# A helical minibinder for a probable molybdenum cofactor guanylyltransferase

The starting design is a 65-residue minibinder whose two helices and connecting loop rest on a loop-rich surface of a probable molybdenum cofactor guanylyltransferase from Bacteroidota. All structures and binding outcomes here are computed, not measured.

Target: MSGTPVTGVILAGGESRRMGTHKALVLWKNRPLIQWVYDALYPLCKEILIIANTGDFSFLNARVYPDNFPGTGPAAGIETALSRCSTPLALISSCDTPNLSTSLFSHLLDHHGTFEISIAGHDGTDEPLIGVYSRSASQYFHTALMSGNARPPRIIRQTRWQAIPITPELDFYRTDLFLNLNAPEDLNTH

Starting binder: MKKKMSKEEFIKAYEKAYKPYKKQQEIAIAKGAANGLNLSKEESKKYNKAYKALYEVYKAYRKQQ

On the binder's first helix, F10, I11, Y14 and Y18 cover the target patch formed by F69 and M146 to G148, while Y21, K22 and Q25 hydrogen-bond to the target's P66 to N68 segment. In the connecting loop, N35 bonds to the target backbone at T54 and G55. The second helix lays Y51, L54, Y55 and Y58 along target P70 to T72. This design is the first reference, the best so far, from which variants are made and against which they are judged.

## K22F/Y58N

The K22F/Y58N variant is predicted to bind far worse. In the reference, binder K22 hydrogen-bonds to target N68, and Y58 rests against target T72 and G148. Phenylalanine cannot make that bond and asparagine covers less surface, but the variant has no reliable placement, so the cause is uncertain.

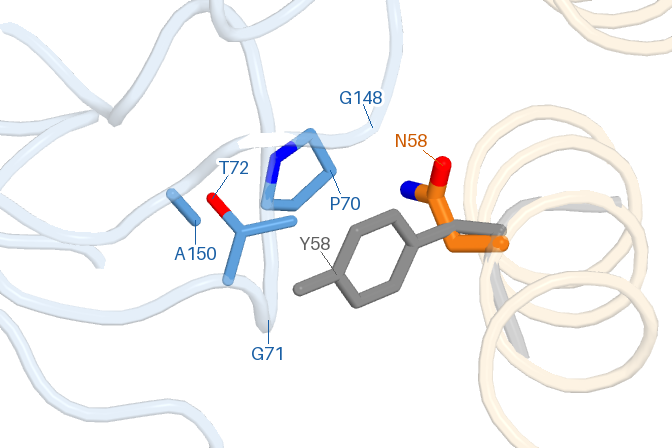
Y58N on the reference pose near target P70, T72 and G148, with the old side chain gray, the new one orange and target residues blue. These views use one predicted model apiece and draw its polar contacts as dashes; some don't hold up in repeat predictions, and the text doesn't count them.

## K22F/A33V/Y51W

Predicted binding is also far worse with K22F/A33V/Y51W. The amine that bonds to target N68 is again removed, and a larger ring replaces the tyrosine on target P70; binder A33 has no lasting contact to lose. The recurring K22F is a suspect, though no dependable complex confirms it.

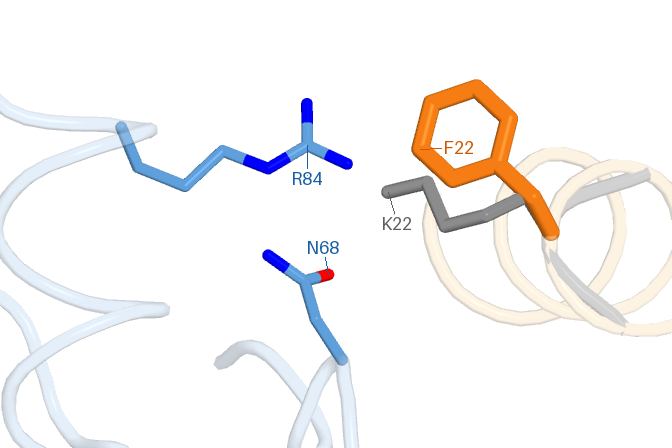
K22F on the reference pose, beside target N68 and R84.

## K22N/I29Y/N35T

Together, K22N/I29Y/N35T make predicted binding much worse. The original residues meet target N68, Y65 and the N53 to G55 loop, respectively. Short, branched threonine may miss the backbone that asparagine reaches, but the variant's position is unresolved.

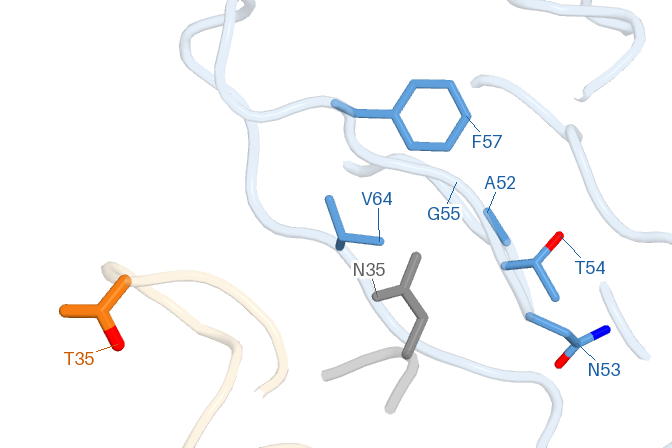
N35T on the reference pose, near target A52 to G55 and V64.

## Q25K/N35T

The Q25K/N35T pair is predicted to bind far worse, with no trustworthy arrangement. Both mutations remove amides that bond to target backbone, Q25 at P66 and D67, N35 at T54 and G55. An amide both donates and accepts hydrogen bonds, in a geometry these replacements probably cannot copy.

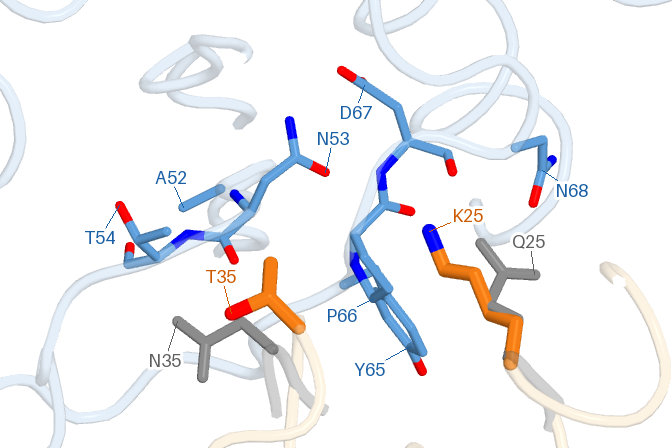
Q25K and N35T on the reference pose, with target A52 to T54 and Y65 to N68.

## Y14F/I29E/Y58N

The Y14F/I29E/Y58N variant is predicted to bind far better and becomes the reference. Binder F14 keeps the contacts with target F69 and M146, while E29 only grazes target Y65 and R84. N58 gives up tyrosine's contacts to lie against target F69 and hydrogen-bond to the P70 backbone. Nearby, binder F10 and I11 move onto target M146, and K7 gains a bond to target S147.

A short amide plausibly suits this exposed backbone better than a ring. Yet Y58N also appears in the unsuccessful K22F/Y58N, and no mutation can be credited alone.

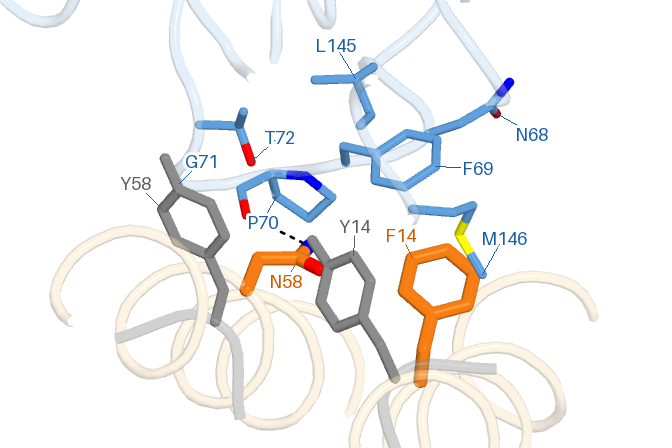
Y14F and Y58N with target N68 to T72, L145 and M146.

## F14Q/Y21F/N35P

With F14Q/Y21F/N35P, predicted binding is far worse and the placement unreliable. The mutations remove the ring on target F69 and M146, the hydroxyl bonding to the D67 backbone, and the amide bonding to the G55 backbone. Any of these losses could matter.

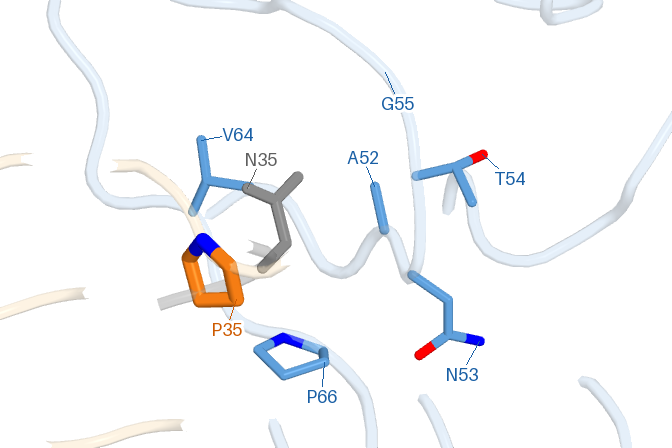
N35P on the reference pose, near target G55, V64 and P66.

## E29Q/L37F/L54F

The combination E29Q/L37F/L54F is predicted to bind much worse. Binder Q29 stays marginal, F37 touches target G55 and D56, and F54 remains on target P70. However, binder N58 loses its bond to the P70 backbone, suggesting that the added bulk may hinder a close fit.

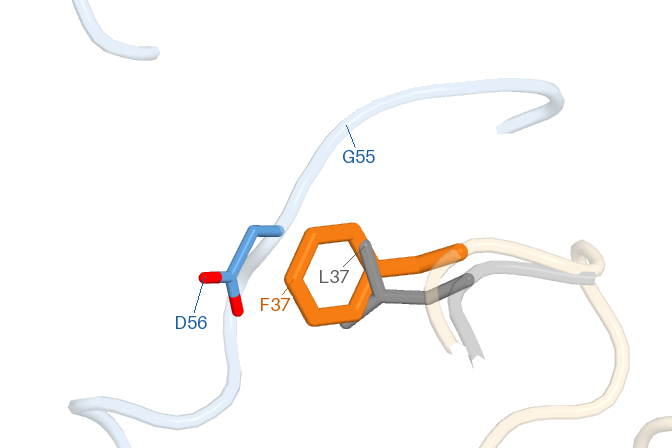
L37F beside target G55 and D56.

## F10Y/Y51I/N58Y

Far worse binding is predicted for F10Y/Y51I/N58Y. It adds a hydroxyl to the ring on target M146 and removes the groups that hydrogen-bond to target N53 and the P70 backbone. Those bonds are plausible losses, although the modelled complex is too uncertain to tell.

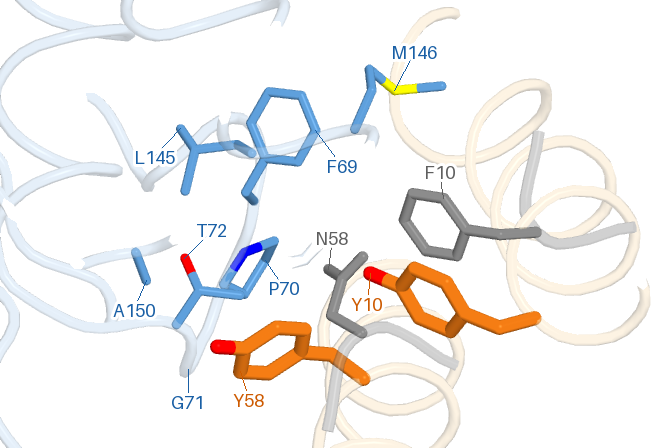
N58Y and F10Y with target F69 to T72 and M146.

## F14Y/K59R/Q65K

The F14Y/K59R/Q65K variant is predicted to bind far worse. Binder Y14 still meets target F69 and M146, and R59, like the lysine, only brushes target G71. Binder position 65 leaves target G148, and R62 loses its bond to the G71 backbone, although binder K22 escapes the like charge of target R84. These modest changes do not clearly explain so large a drop.

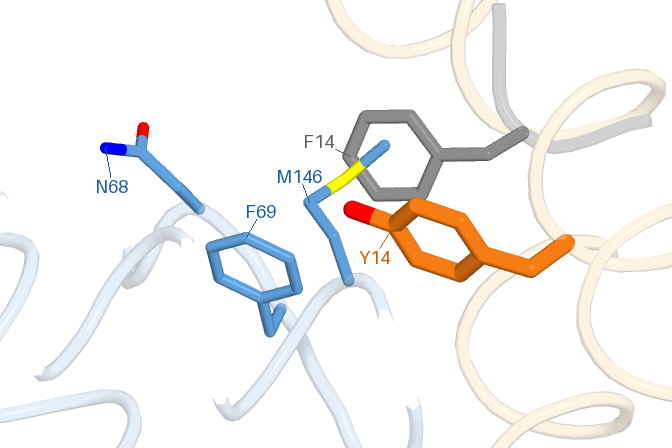
F14Y beside target N68, F69 and M146.

## F10L/N58P/R62E

Introducing F10L/N58P/R62E leaves predicted binding much worse, without a settled placement. The side chain on target M146 shrinks, and those bonding to the backbone of target P70 and G71 are replaced. Proline may also distort the second helix, and glutamate cannot donate hydrogen bonds as arginine does.

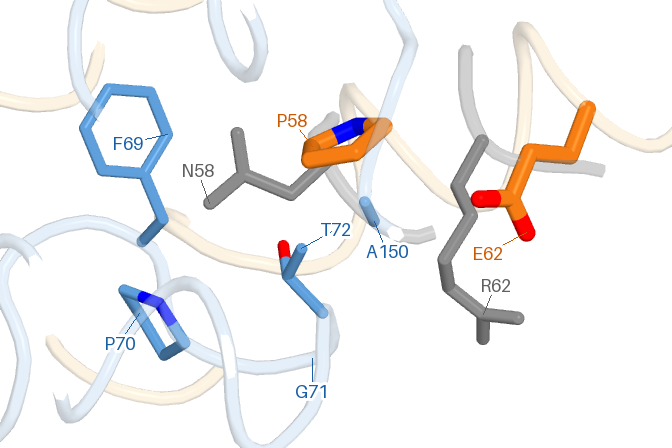
R62E and N58P on the reference pose, along target F69 to T72.

## K7I/Y55M

The K7I/Y55M pair is predicted to bind worse. Binder I7 touches target S147 without lysine's hydrogen bond, and M55 keeps target P70 but loses G71. Binder N58, Y61 and Q65 also shed contacts. A new salt bridge from binder E29 to target R84 apparently does not compensate.

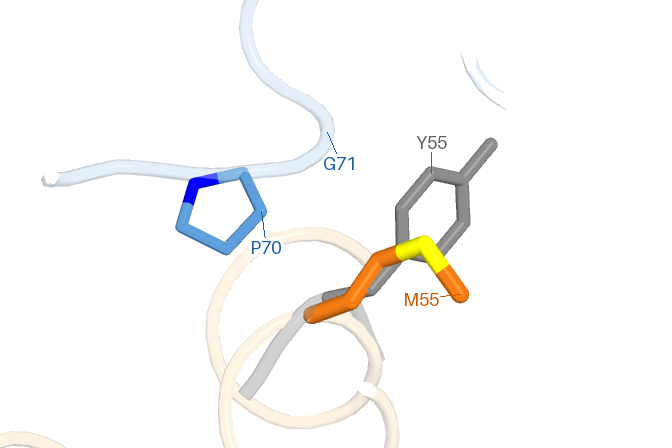
Y55M beside target P70 and G71.

## K7R/E29L

For K7R/E29L, the prediction is far worse binding. The binder shifts: R7 no longer holds target S147, L29 meets target R157, and N35 loses its bond to the target's G55 backbone. The leucine's new contact seems to reflect displacement more than an improved fit.

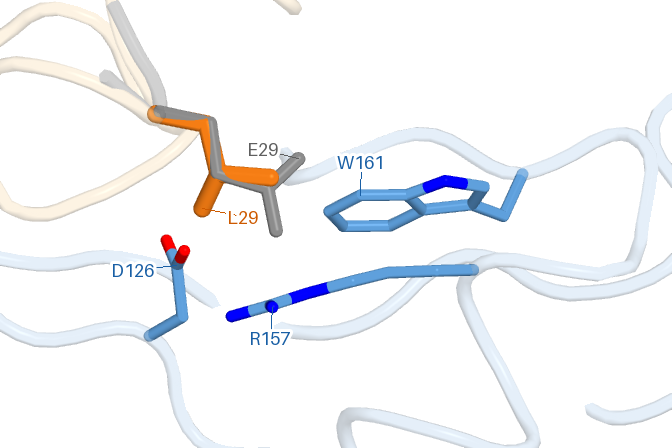
E29L near target D126, R157 and W161, with the reference binder laid onto the variant's pose.

## F10H/F14E/N35R

Predicted binding falls sharply with F10H/F14E/N35R, and no reliable complex emerges. Polar side chains replace the phenylalanines on target F69 and M146, probably a poor match for that nonpolar patch. A long arginine also replaces the compact amide beside target G55 and V64.

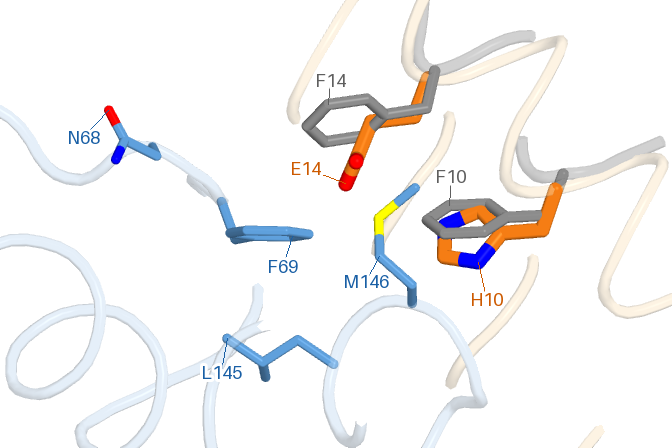
F14E and F10H on the reference pose, near target F69, L145 and M146.

## N35P/L37A/N58Y

The N35P/L37A/N58Y variant is predicted to bind far worse. It shortens the side chain on target D56 and removes the asparagines bonding to the backbone of target G55 and P70. Losing those amides is a plausible cause, but the variant cannot be placed with confidence.

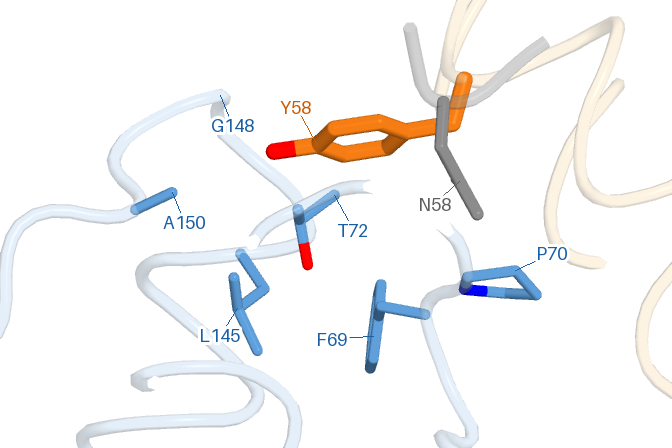
N58Y among target F69, P70, T72 and G148.

## L37A/L54A

With L37A/L54A the design is predicted to bind better, and it becomes the reference. The alanines keep the leucines' contacts with target D56 and P70. Binder A34 gains a backbone-to-backbone hydrogen bond with target V64, and N35 gains a bond to the backbone of target A52, although F14 leaves target M146. Smaller side chains may let the binder settle closer. The result also suggests that L37A alone does not explain the previous loss.

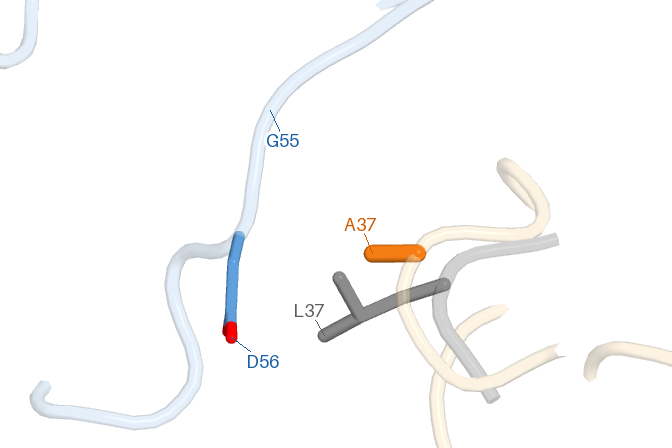
L37A beside target G55 and D56.

## Y18M/N48T/Q65H

Much worse binding is predicted for Y18M/N48T/Q65H. Binder M18 loses tyrosine's hydrogen bond to target N68, T48 loses asparagine's bond to target R17, and H65 only skims target S147 and G148. Binder R62 also releases the target's G71 backbone. These losses appear to outweigh a new bond from binder Q25 to target R84.

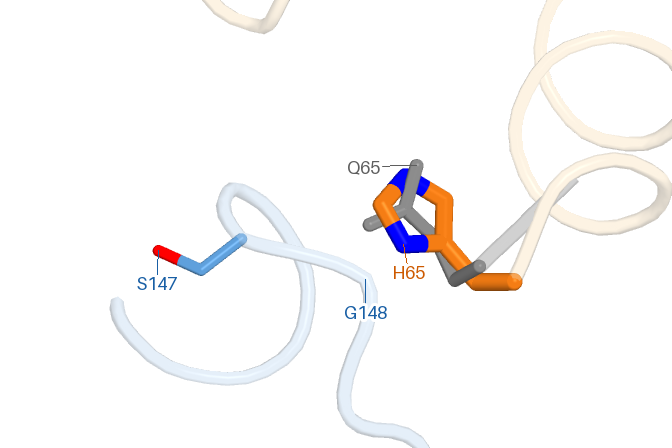
Q65H beside target S147 and G148.

## The final design

The best design carries Y14F/I29E/L37A/L54A/Y58N. It is predicted to bind far better than the start, with a confidently modelled interface in which binder E29 hydrogen-bonds to target Y65.

Final binder: MKKKMSKEEFIKAFEKAYKPYKKQQEIAEAKGAANGANLSKEESKKYNKAYKAAYEVNKAYRKQQ

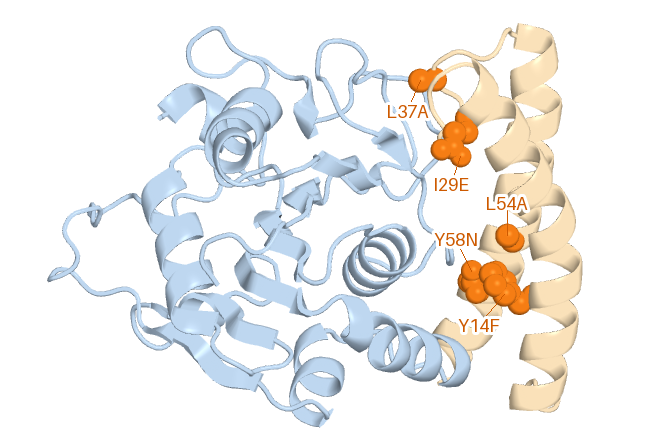
The final complex, with the target pale blue, the binder pale orange and side chains that differ from the start as orange spheres.

## What this target wants

The predictions favor a binder that hydrogen-bonds to the target's exposed loop backbone: N35 to A52 and G55, Y21 to D67, N58 to P70, and R62 to G71. They also favor nonpolar rings at binder positions 10 and 14, against target M146 and F69, and hydrogen-bonding side chains at 7, 18 and 48, facing target S147, N68 and R17. Binder tyrosines 51 and 55 cover target P70, while small side chains suit positions 37 and 54.

Variants predicted to bind worse include those that replace N35, N58 or K22, put aromatic bulk at 37 and 54, or place glutamine or glutamate at 14, so these changes are best avoided. Because every variant combines mutations, each preference is an inference about a group of changes.